Q: The target is a DUF1573 domain-containing protein from Flavobacteriaceae: MKTYISIIIFMLAGLGTITAQNAAKFEFKAEVIDYGDIQKGSDGTQIFTFKNIGDSPLIIENVYSSCGCTVPTWTKSAVAPGKSGEIKVKYDTDIVGPIRRTITIYSNADESPKAIKIKGRVMEPIN

The starting antibody Fv is: VH: EVQLQQSGPELVKPGASVKISCKASGYTFTDFYMNWMKQSPEKSLEWIGEIQVADEKTTDNQKFKAKATLTVDKSSSTAYMQLKSLTSEDSAVYYCARNSYEYWGQGTSVTVSS VL: DIVLTQSPASLAVSLGQRATISCRASESLIHYGDIELQWYQQKPGQPPKVLIYADLGLNSGVPARFSGSGSGTDFSLNIHPVEEDDIAMYFCQQIKPHPQTFGGGTKLEIK

Backbone model:
Amino acid sequence: MKTYISIIIFMLAGLGTITAQNAAKFEFKAEVIDYGDIQKGSDGTQIFTFKNIGDSPLIIENVYSSCGCTVPTWTKSAVAPGKSGEIKVKYDTDIVGPIRRTITIYSNADESPKAIKIKGRVMEPIN
Amino acid sequence: EVQLQQSGPELVKPGASVKISCKASGYTFTDFYMNWMKQSPEKSLEWIGEIQVADEKTTDNQKFKAKATLTVDKSSSTAYMQLKSLTSEDSAVYYCARNSYEYWGQGTSVTVSS
Amino acid sequence: DIVLTQSPASLAVSLGQRATISCRASESLIHYGDIELQWYQQKPGQPPKVLIYADLGLNSGVPARFSGSGSGTDFSLNIHPVEEDDIAMYFCQQIKPHPQTFGGGTKLEIK
Repeated sequence: MKTYISIIIFMLAGLGTITAQNAAKFEFKAEVIDYGDIQKGSDGTQIFTFKNIGDSPLIIENVYSSCGCTVPTWTKSAVAPGKSGEIKVKYDTDIVGPIRRTITIYSNADESPKAIKIKGRVMEPIN
Repeated sequence: EVQLQQSGPELVKPGASVKISCKASGYTFTDFYMNWMKQSPEKSLEWIGEIQVADEKTTDNQKFKAKATLTVDKSSSTAYMQLKSLTSEDSAVYYCARNSYEYWGQGTSVTVSS
Repeated sequence: DIVLTQSPASLAVSLGQRATISCRASESLIHYGDIELQWYQQKPGQPPKVLIYADLGLNSGVPARFSGSGSGTDFSLNIHPVEEDDIAMYFCQQIKPHPQTFGGGTKLEIK
């Protein structure tokens, strides 16, 4: 009679996990991108690539940066389970000095808001 | 060199509409956002809203949602703000600024008089 | 909406002395460890110019006598020593969350 208890526990755990597994979920290739040292006026573009490893379509609702010096653009269409999307950020490289910014992603994913980061430094031209 | 050139001063009657332009040069227009601000005499700046130039999505300050409409023309690298149903409370200098606020337009004076 | 309260509204300072301008936010301006406040100088007939970026970093070409400090809800702009070129209006601004908001401004004059 103890065999029935094990089967029942497994079935109840399976039902609970099915409900919890319906969320969309980010998997980023990198959550921090380092520009390194770049020159003033250089191309400030970086691309954060992610995969939807959840069971539901992933929809990005909005993306904010911590300052106006960083412009995000992102995949606007729903990202189906197993498919990929991107968040492109453009740093204003006319601003000399350290790069240290957080990009905040609002979505229907299991973690929302989600933070990704850029770092680096914009250098003044020596000559 | 980055420049934001705004349209000239407007003197208008109550109830009219105006459309202020902000022509961008010296950078890729679609790479950045455009912000709009109001500065009344003796008052601080007020943020009207922003437009994400590439996808034309706007985020409006709710205070200005019924007053101001933000648009862009990508082919001419020009941002626009239309102000409607003007009253004396709308008399101000209006600015466009690129989203880092390093670059501002020179301002457009709007005067509403009866 | 976040309210930024600047004080004083007007400030008269002798040349060579310290000017301190306060900006208080109705809620914290720290977002994931980043500071969301900027400082501006505005001279008559001109648009505002950024003095201090959101991370309290001095804008390129701004004299080192300008500095920003503060955390959470309380921020200060310091000018030391004050020079004649500093006669202007000064504003603080919060960038996130939306709507973006500005402080009421502080007029700096030389005594």

Where do they meet?

A: With each chain numbered sequentially, and only antibody residues marked VH or VL, the site centres on the target's Ser66 to Pro72 loop, flanked by acidic Asp92 and Asp94 and basic Lys90, Arg100 and Arg101. All structures and binding outcomes here are computed, with no experiments behind them.

Q: What does VL tyrosine 32 to methionine do?

A: The tyrosine rests against Thr102 and Ala115. Predicted binding stays about the same, so the substitution is dropped. Methionine reaches Thr104 and Pro113 instead, apparently an even trade.

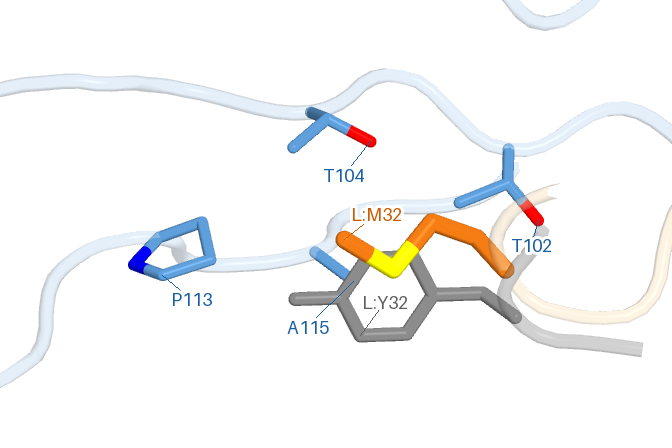
VL tyrosine 32 (gray) to methionine (orange), with target Thr102, Thr104, Pro113 and Ala115 in blue. Throughout, dashed lines are the polar contacts of just the one model drawn; the description keeps to bonds found in a majority of the models.

Q: And VH serine 100 to asparagine?

A: The serine hydrogen-bonds to Asp92 and, backbone to backbone, to Gly68. The substitution is predicted to weaken binding greatly. No reliable complex emerges, perhaps because asparagine needs too much room.

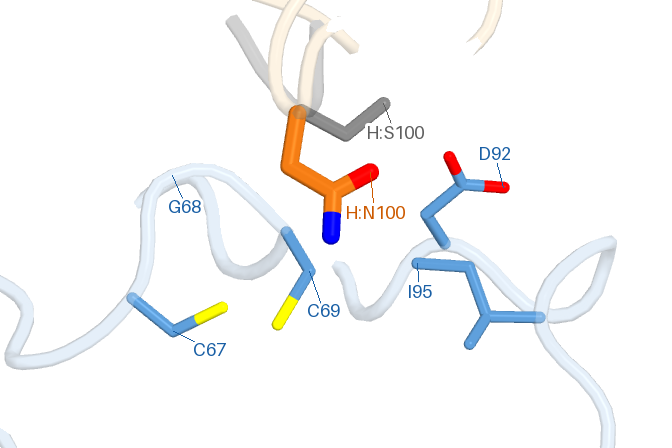
VH serine 100 to asparagine, with Gly68, Cys69 and Asp92.

Q: What about VH tyrosine 101 to phenylalanine with VH glutamate 102 to leucine?

A: Neither original residue touches the target consistently. The pair is predicted to strengthen binding greatly, giving a new best design so far. VH Leu102 lies against Asp94, while VH Phe101 finds no stable partner. Removing a negative charge near Asp94 may relieve repulsion, though neither substitution is tested alone.

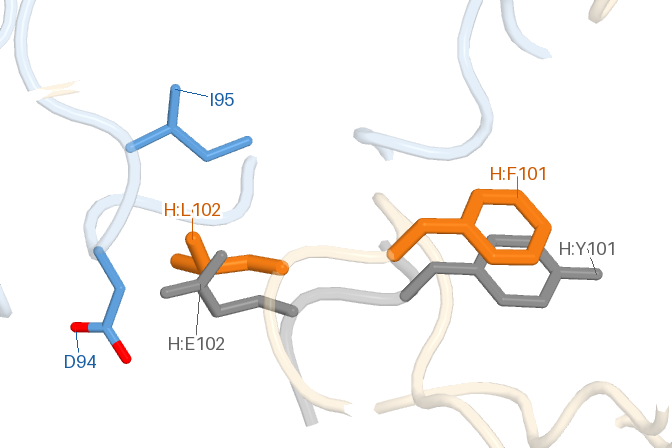
VH tyrosine 101 to phenylalanine and glutamate 102 to leucine, with Asp94 and Ile95.

Q: From there, VH aspartate 55 to glutamate?

A: The aspartate grazes Lys76. Predicted binding hardly changes, and aspartate stays. Glutamate forms a salt bridge with Lys76, which seems to add little.

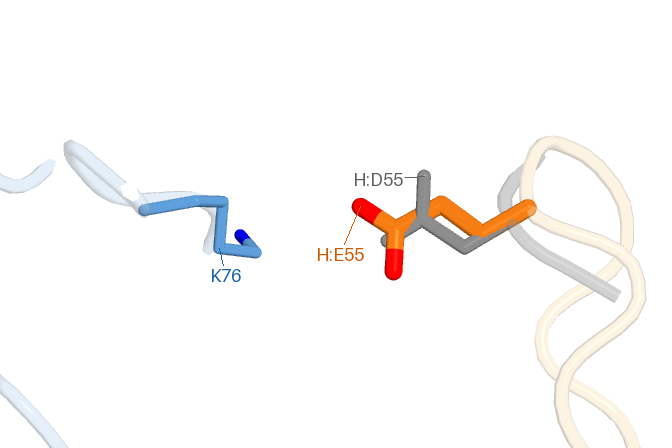
VH aspartate 55 to glutamate, with Lys76.

Q: VH leucine 102 to glycine, plus VL isoleucine 95 to phenylalanine?

A: The leucine contacts Asp94, the isoleucine Cys67. This candidate is predicted to weaken binding. Neither replacement keeps a lasting contact, so lost packing is a plausible cause.

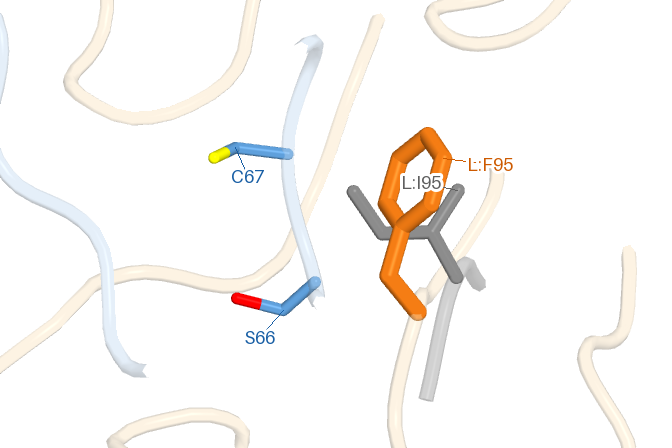
VL isoleucine 95 to phenylalanine, with Ser66 and Cys67.

Q: How about VH aspartate 55 to asparagine, VH serine 100 to glycine and VL isoleucine 95 to serine?

A: The aspartate brushes Lys76, the serine meets Gly68, Cys69 and Asp92, and the isoleucine touches Cys67. The combination is predicted to strengthen binding and becomes the best design so far. The VL Ser95 backbone hydrogen-bonds to Tyr64, both VH replacements make only light contact, and VH Tyr33 gains contacts with Thr70 and the Val71 backbone. Smaller side chains may let the target loop settle better.

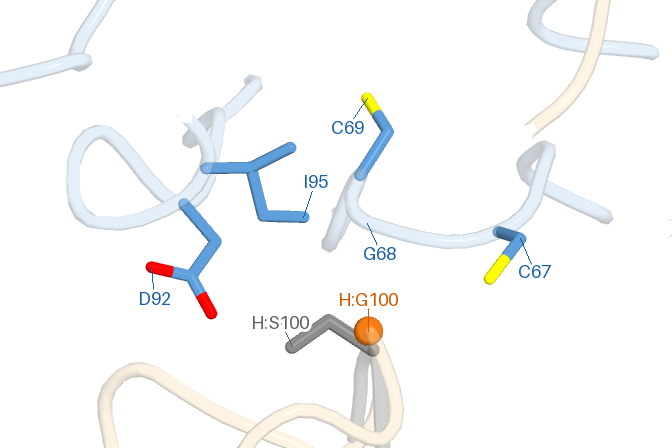
VH serine 100 to glycine, with Cys67, Gly68 and Asp92.

Q: VH aspartate 31 to tyrosine with VH leucine 102 to phenylalanine?

A: The aspartate forms a salt bridge with Lys90; the leucine now meets Asp94 and Ile95. These substitutions are predicted to weaken binding sharply. The rings touch Lys90 and Ile95 respectively, but the bridge disappears and the antibody shifts. Lost charge and added bulk could both contribute.

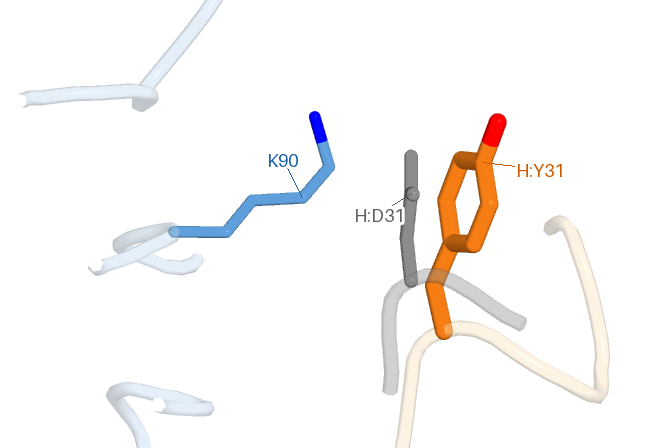
VH aspartate 31 to tyrosine, with Lys90.

Q: What if VH threonine 30 and VH phenylalanine 32 both go to isoleucine?

A: The threonine skims Pro72, while the phenylalanine lies against Lys90 and Asp92. This is predicted to weaken binding. VH Ile30 has no regular partner and VH Ile32 only grazes Val71, suggesting the ring's packing is missed.

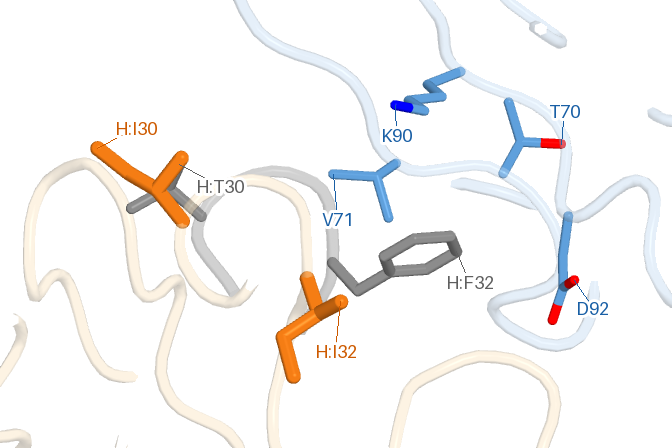
VH threonine 30 and phenylalanine 32 to isoleucine, with Val71, Lys90 and Asp92.

Q: And VH phenylalanine 32 to proline alone?

A: Again the ring against Lys90 and Asp92 goes. The substitution is predicted to weaken binding severely, leaving no dependable model of the complex. Besides removing packing, proline may distort the antibody loop.

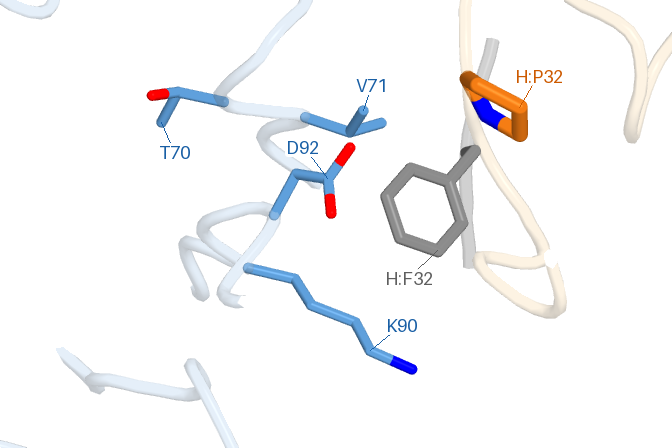
VH phenylalanine 32 to proline, with Lys90 and Asp92.

Q: VH asparagine 99 to histidine, VL aspartate 34 to tryptophan and VL proline 97 to isoleucine?

A: The asparagine hydrogen-bonds to Cys69 and Thr70, the aspartate pairs with Arg100 and Lys117 and bonds to Thr102, and the proline contacts Tyr64. This candidate is predicted to weaken binding. Histidine keeps the Cys69 bond, isoleucine scarcely reaches Tyr64, and tryptophan spreads over Arg100, Arg101 and Lys117 to Lys119. Packing may substitute poorly for charge on that basic patch.

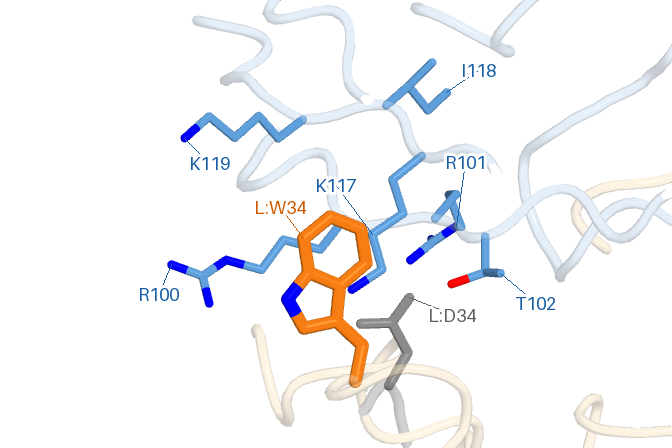
VL aspartate 34 to tryptophan, with Arg100, Arg101 and Lys117.

Q: What about VH tyrosine 33 to proline, VH arginine 98 to tyrosine and VL tyrosine 32 to methionine?

A: VH Tyr33 holds Thr70 and Val71, VH Arg98 bridges to Asp92 and Asp94, and VL Tyr32 meets Thr102, Ala115 and Lys117. The set is predicted to weaken binding greatly, with no trustworthy placement. Since the methionine alone is neutral in an earlier design, the VH substitutions are likelier causes.

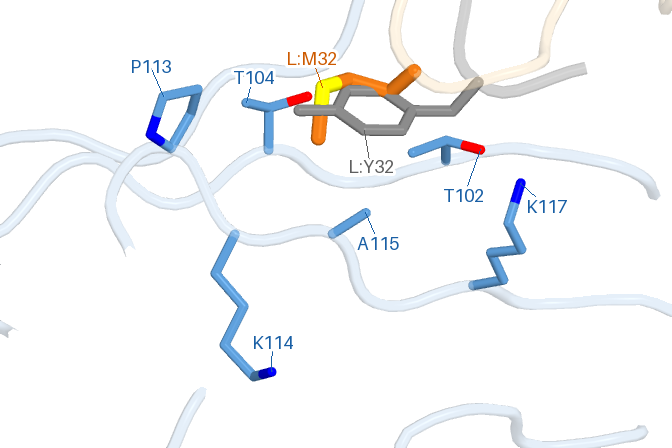
VL tyrosine 32 to methionine, with Thr102, Ala115 and Lys117.

Q: VL glycine 33 to glutamate?

A: The glycine just reaches Arg100. The substitution is predicted to strengthen binding and is carried forward. VL Glu33 hydrogen-bonds to Arg100 through its own backbone. It forms no salt bridge, but its charge may suit the basic surroundings, or replacing glycine may steady the loop.

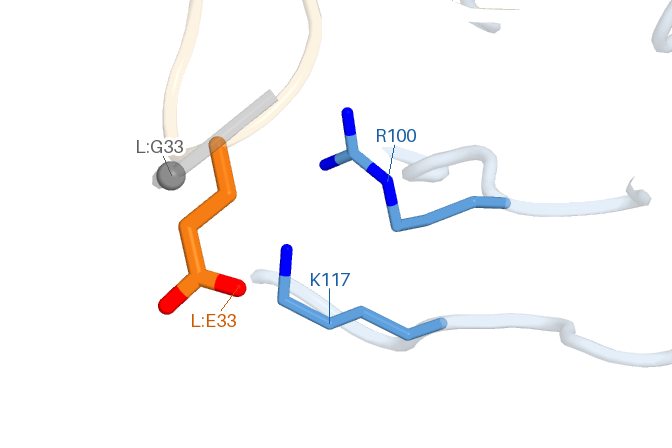
VL glycine 33 to glutamate, with Arg100 and Lys117.

Q: VH phenylalanine 32 to tyrosine with VL aspartate 55 to glutamine?

A: The phenylalanine contacts Lys90 and Asp92; the aspartate forms salt bridges with Arg100 and Arg101. The pair is predicted to weaken binding. Tyrosine keeps the ring's contacts and adds Val71, while the glutamine meets both arginines without charge pairing, probably the costlier change.

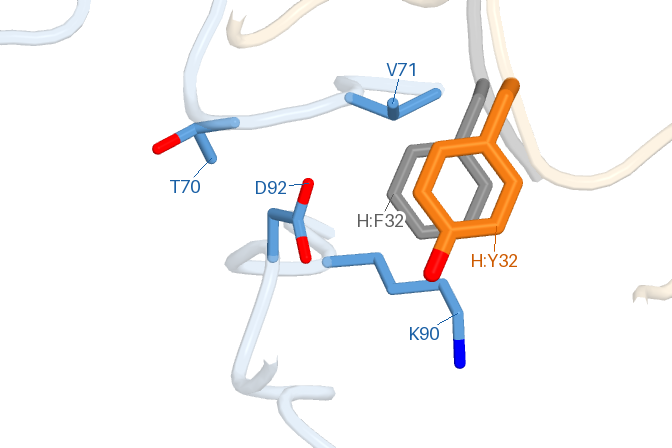
VH phenylalanine 32 to tyrosine, with Val71, Lys90 and Asp92.

Q: How do VH aspartate 31 to arginine, VH leucine 102 to isoleucine and VL tyrosine 53 to leucine fare?

A: The aspartate engages Lys90 and Thr70, the leucine Asp94 and Ile95, and the tyrosine Cys67 and Ile95. Together the substitutions are predicted to weaken binding drastically. No credible complex is available to explain it, though arginine could repel Lys90.

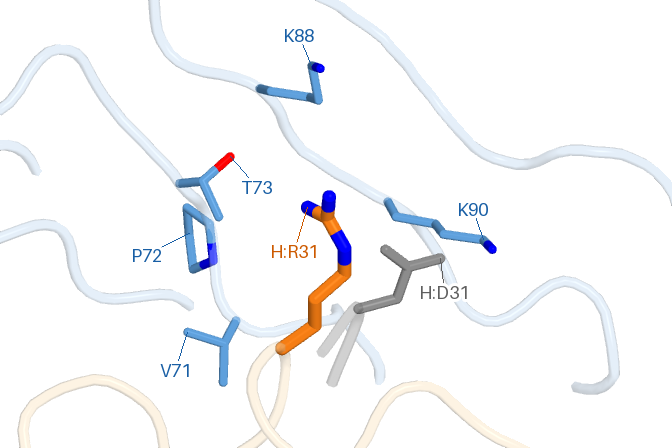
VH aspartate 31 to arginine, with Val71, Lys88 and Lys90.

Q: VH alanine 54 to leucine, VH asparagine 55 to phenylalanine and VL glutamate 33 to leucine?

A: The alanine brushes Pro72, the asparagine skims Trp74 and Lys76, and the glutamate's backbone bonds to Arg100. This candidate is predicted to weaken binding greatly. Both new VH residues contact Thr73, the phenylalanine also covers Trp74 and Lys76, and VL Leu33 keeps the backbone bond. VH Tyr33 loses Thr70 and its Val71 bond, so added bulk may disturb the central contacts.

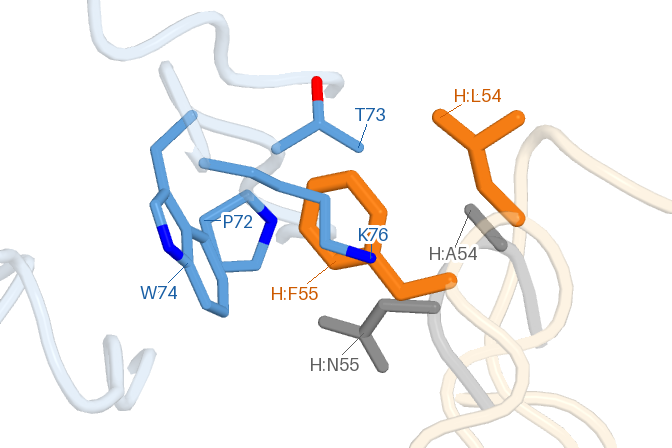
VH alanine 54 to leucine and asparagine 55 to phenylalanine, with Thr73, Trp74 and Lys76.

Q: VH tyrosine 33 to phenylalanine with VL tyrosine 53 to tryptophan?

A: The first holds Thr70 and Val71, the second Cys67 and Ile95. These substitutions are predicted to weaken binding sharply. Phenylalanine touches Val71 and Pro72 without the hydrogen bond to Val71, and tryptophan retains only Ile95. Both may loosen the grip on the central loop.

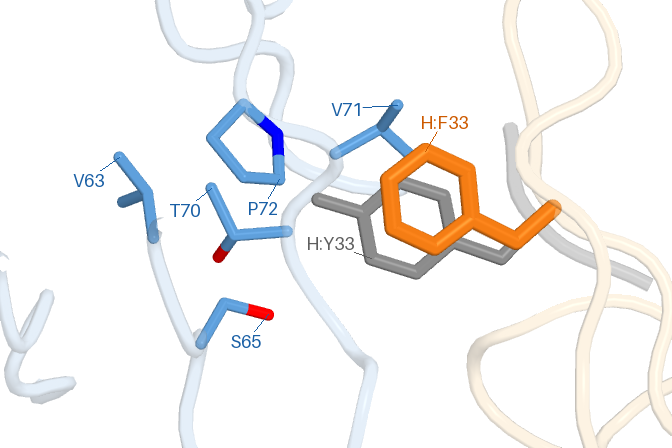
VH tyrosine 33 to phenylalanine, with Thr70, Val71 and Pro72.

Q: And VL tyrosine 53 to aspartate?

A: This framework tyrosine sits against Cys67 and Ile95. The substitution is predicted to weaken binding. Aspartate gains a salt bridge with Arg101, which apparently cannot repay the lost packing.

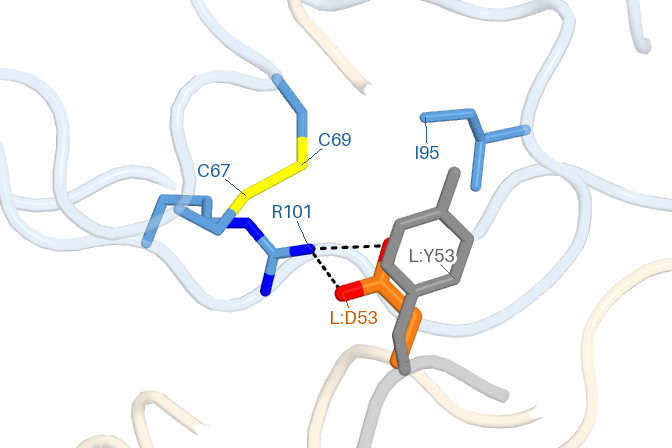
VL tyrosine 53 to aspartate, with Cys67, Ile95 and Arg101.

Q: Which design comes out best overall?

A: The one combining VH Asn55, Gly100, Phe101 and Leu102 with VL Glu33 and Ser95, predicted to bind far more strongly than the start: VH: EVQLQQSGPELVKPGASVKISCKASGYTFTDFYMNWMKQSPEKSLEWIGEIQVANEKTTDNQKFKAKATLTVDKSSSTAYMQLKSLTSEDSAVYYCARNGFLYWGQGTSVTVSS VL: DIVLTQSPASLAVSLGQRATISCRASESLIHYEDIELQWYQQKPGQPPKVLIYADLGLNSGVPARFSGSGSGTDFSLNIHPVEEDDIAMYFCQQSKPHPQTFGGGTKLEIK

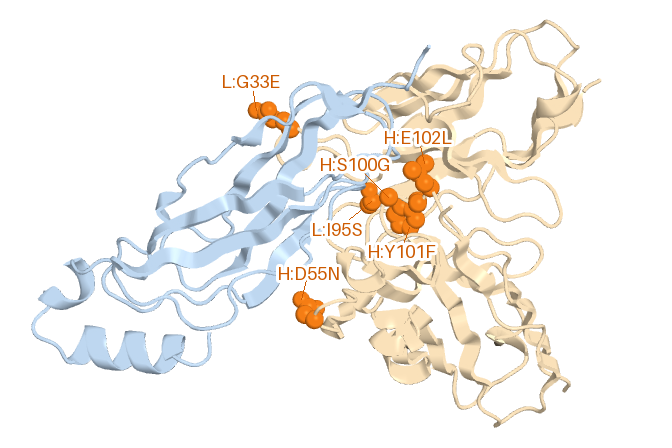
The final complex, target pale blue and antibody pale orange, with substituted side chains as orange spheres.

Q: What does this target want from a binder?

A: The predictions favor aromatic packing around the central loop: VH Tyr33 on Thr70 and Val71, VL Tyr53 on Cys67 and Ile95, and VH Phe32 on nearby Lys90 and Asp92. They also favor complementary charges, with VH Asp31 facing Lys90, VH Arg98 facing Asp92, and VL Glu33, Asp34 and Asp55 near the target's Arg100 and Arg101. Small residues suit VH 100 and VL 95, and leucine suits VH 102, though much of this rests on combined substitutions.

They disfavor asparagine at VH 100, proline at VH 32, trading salt bridges for bulk, and gaining peripheral contacts at the expense of the central loop.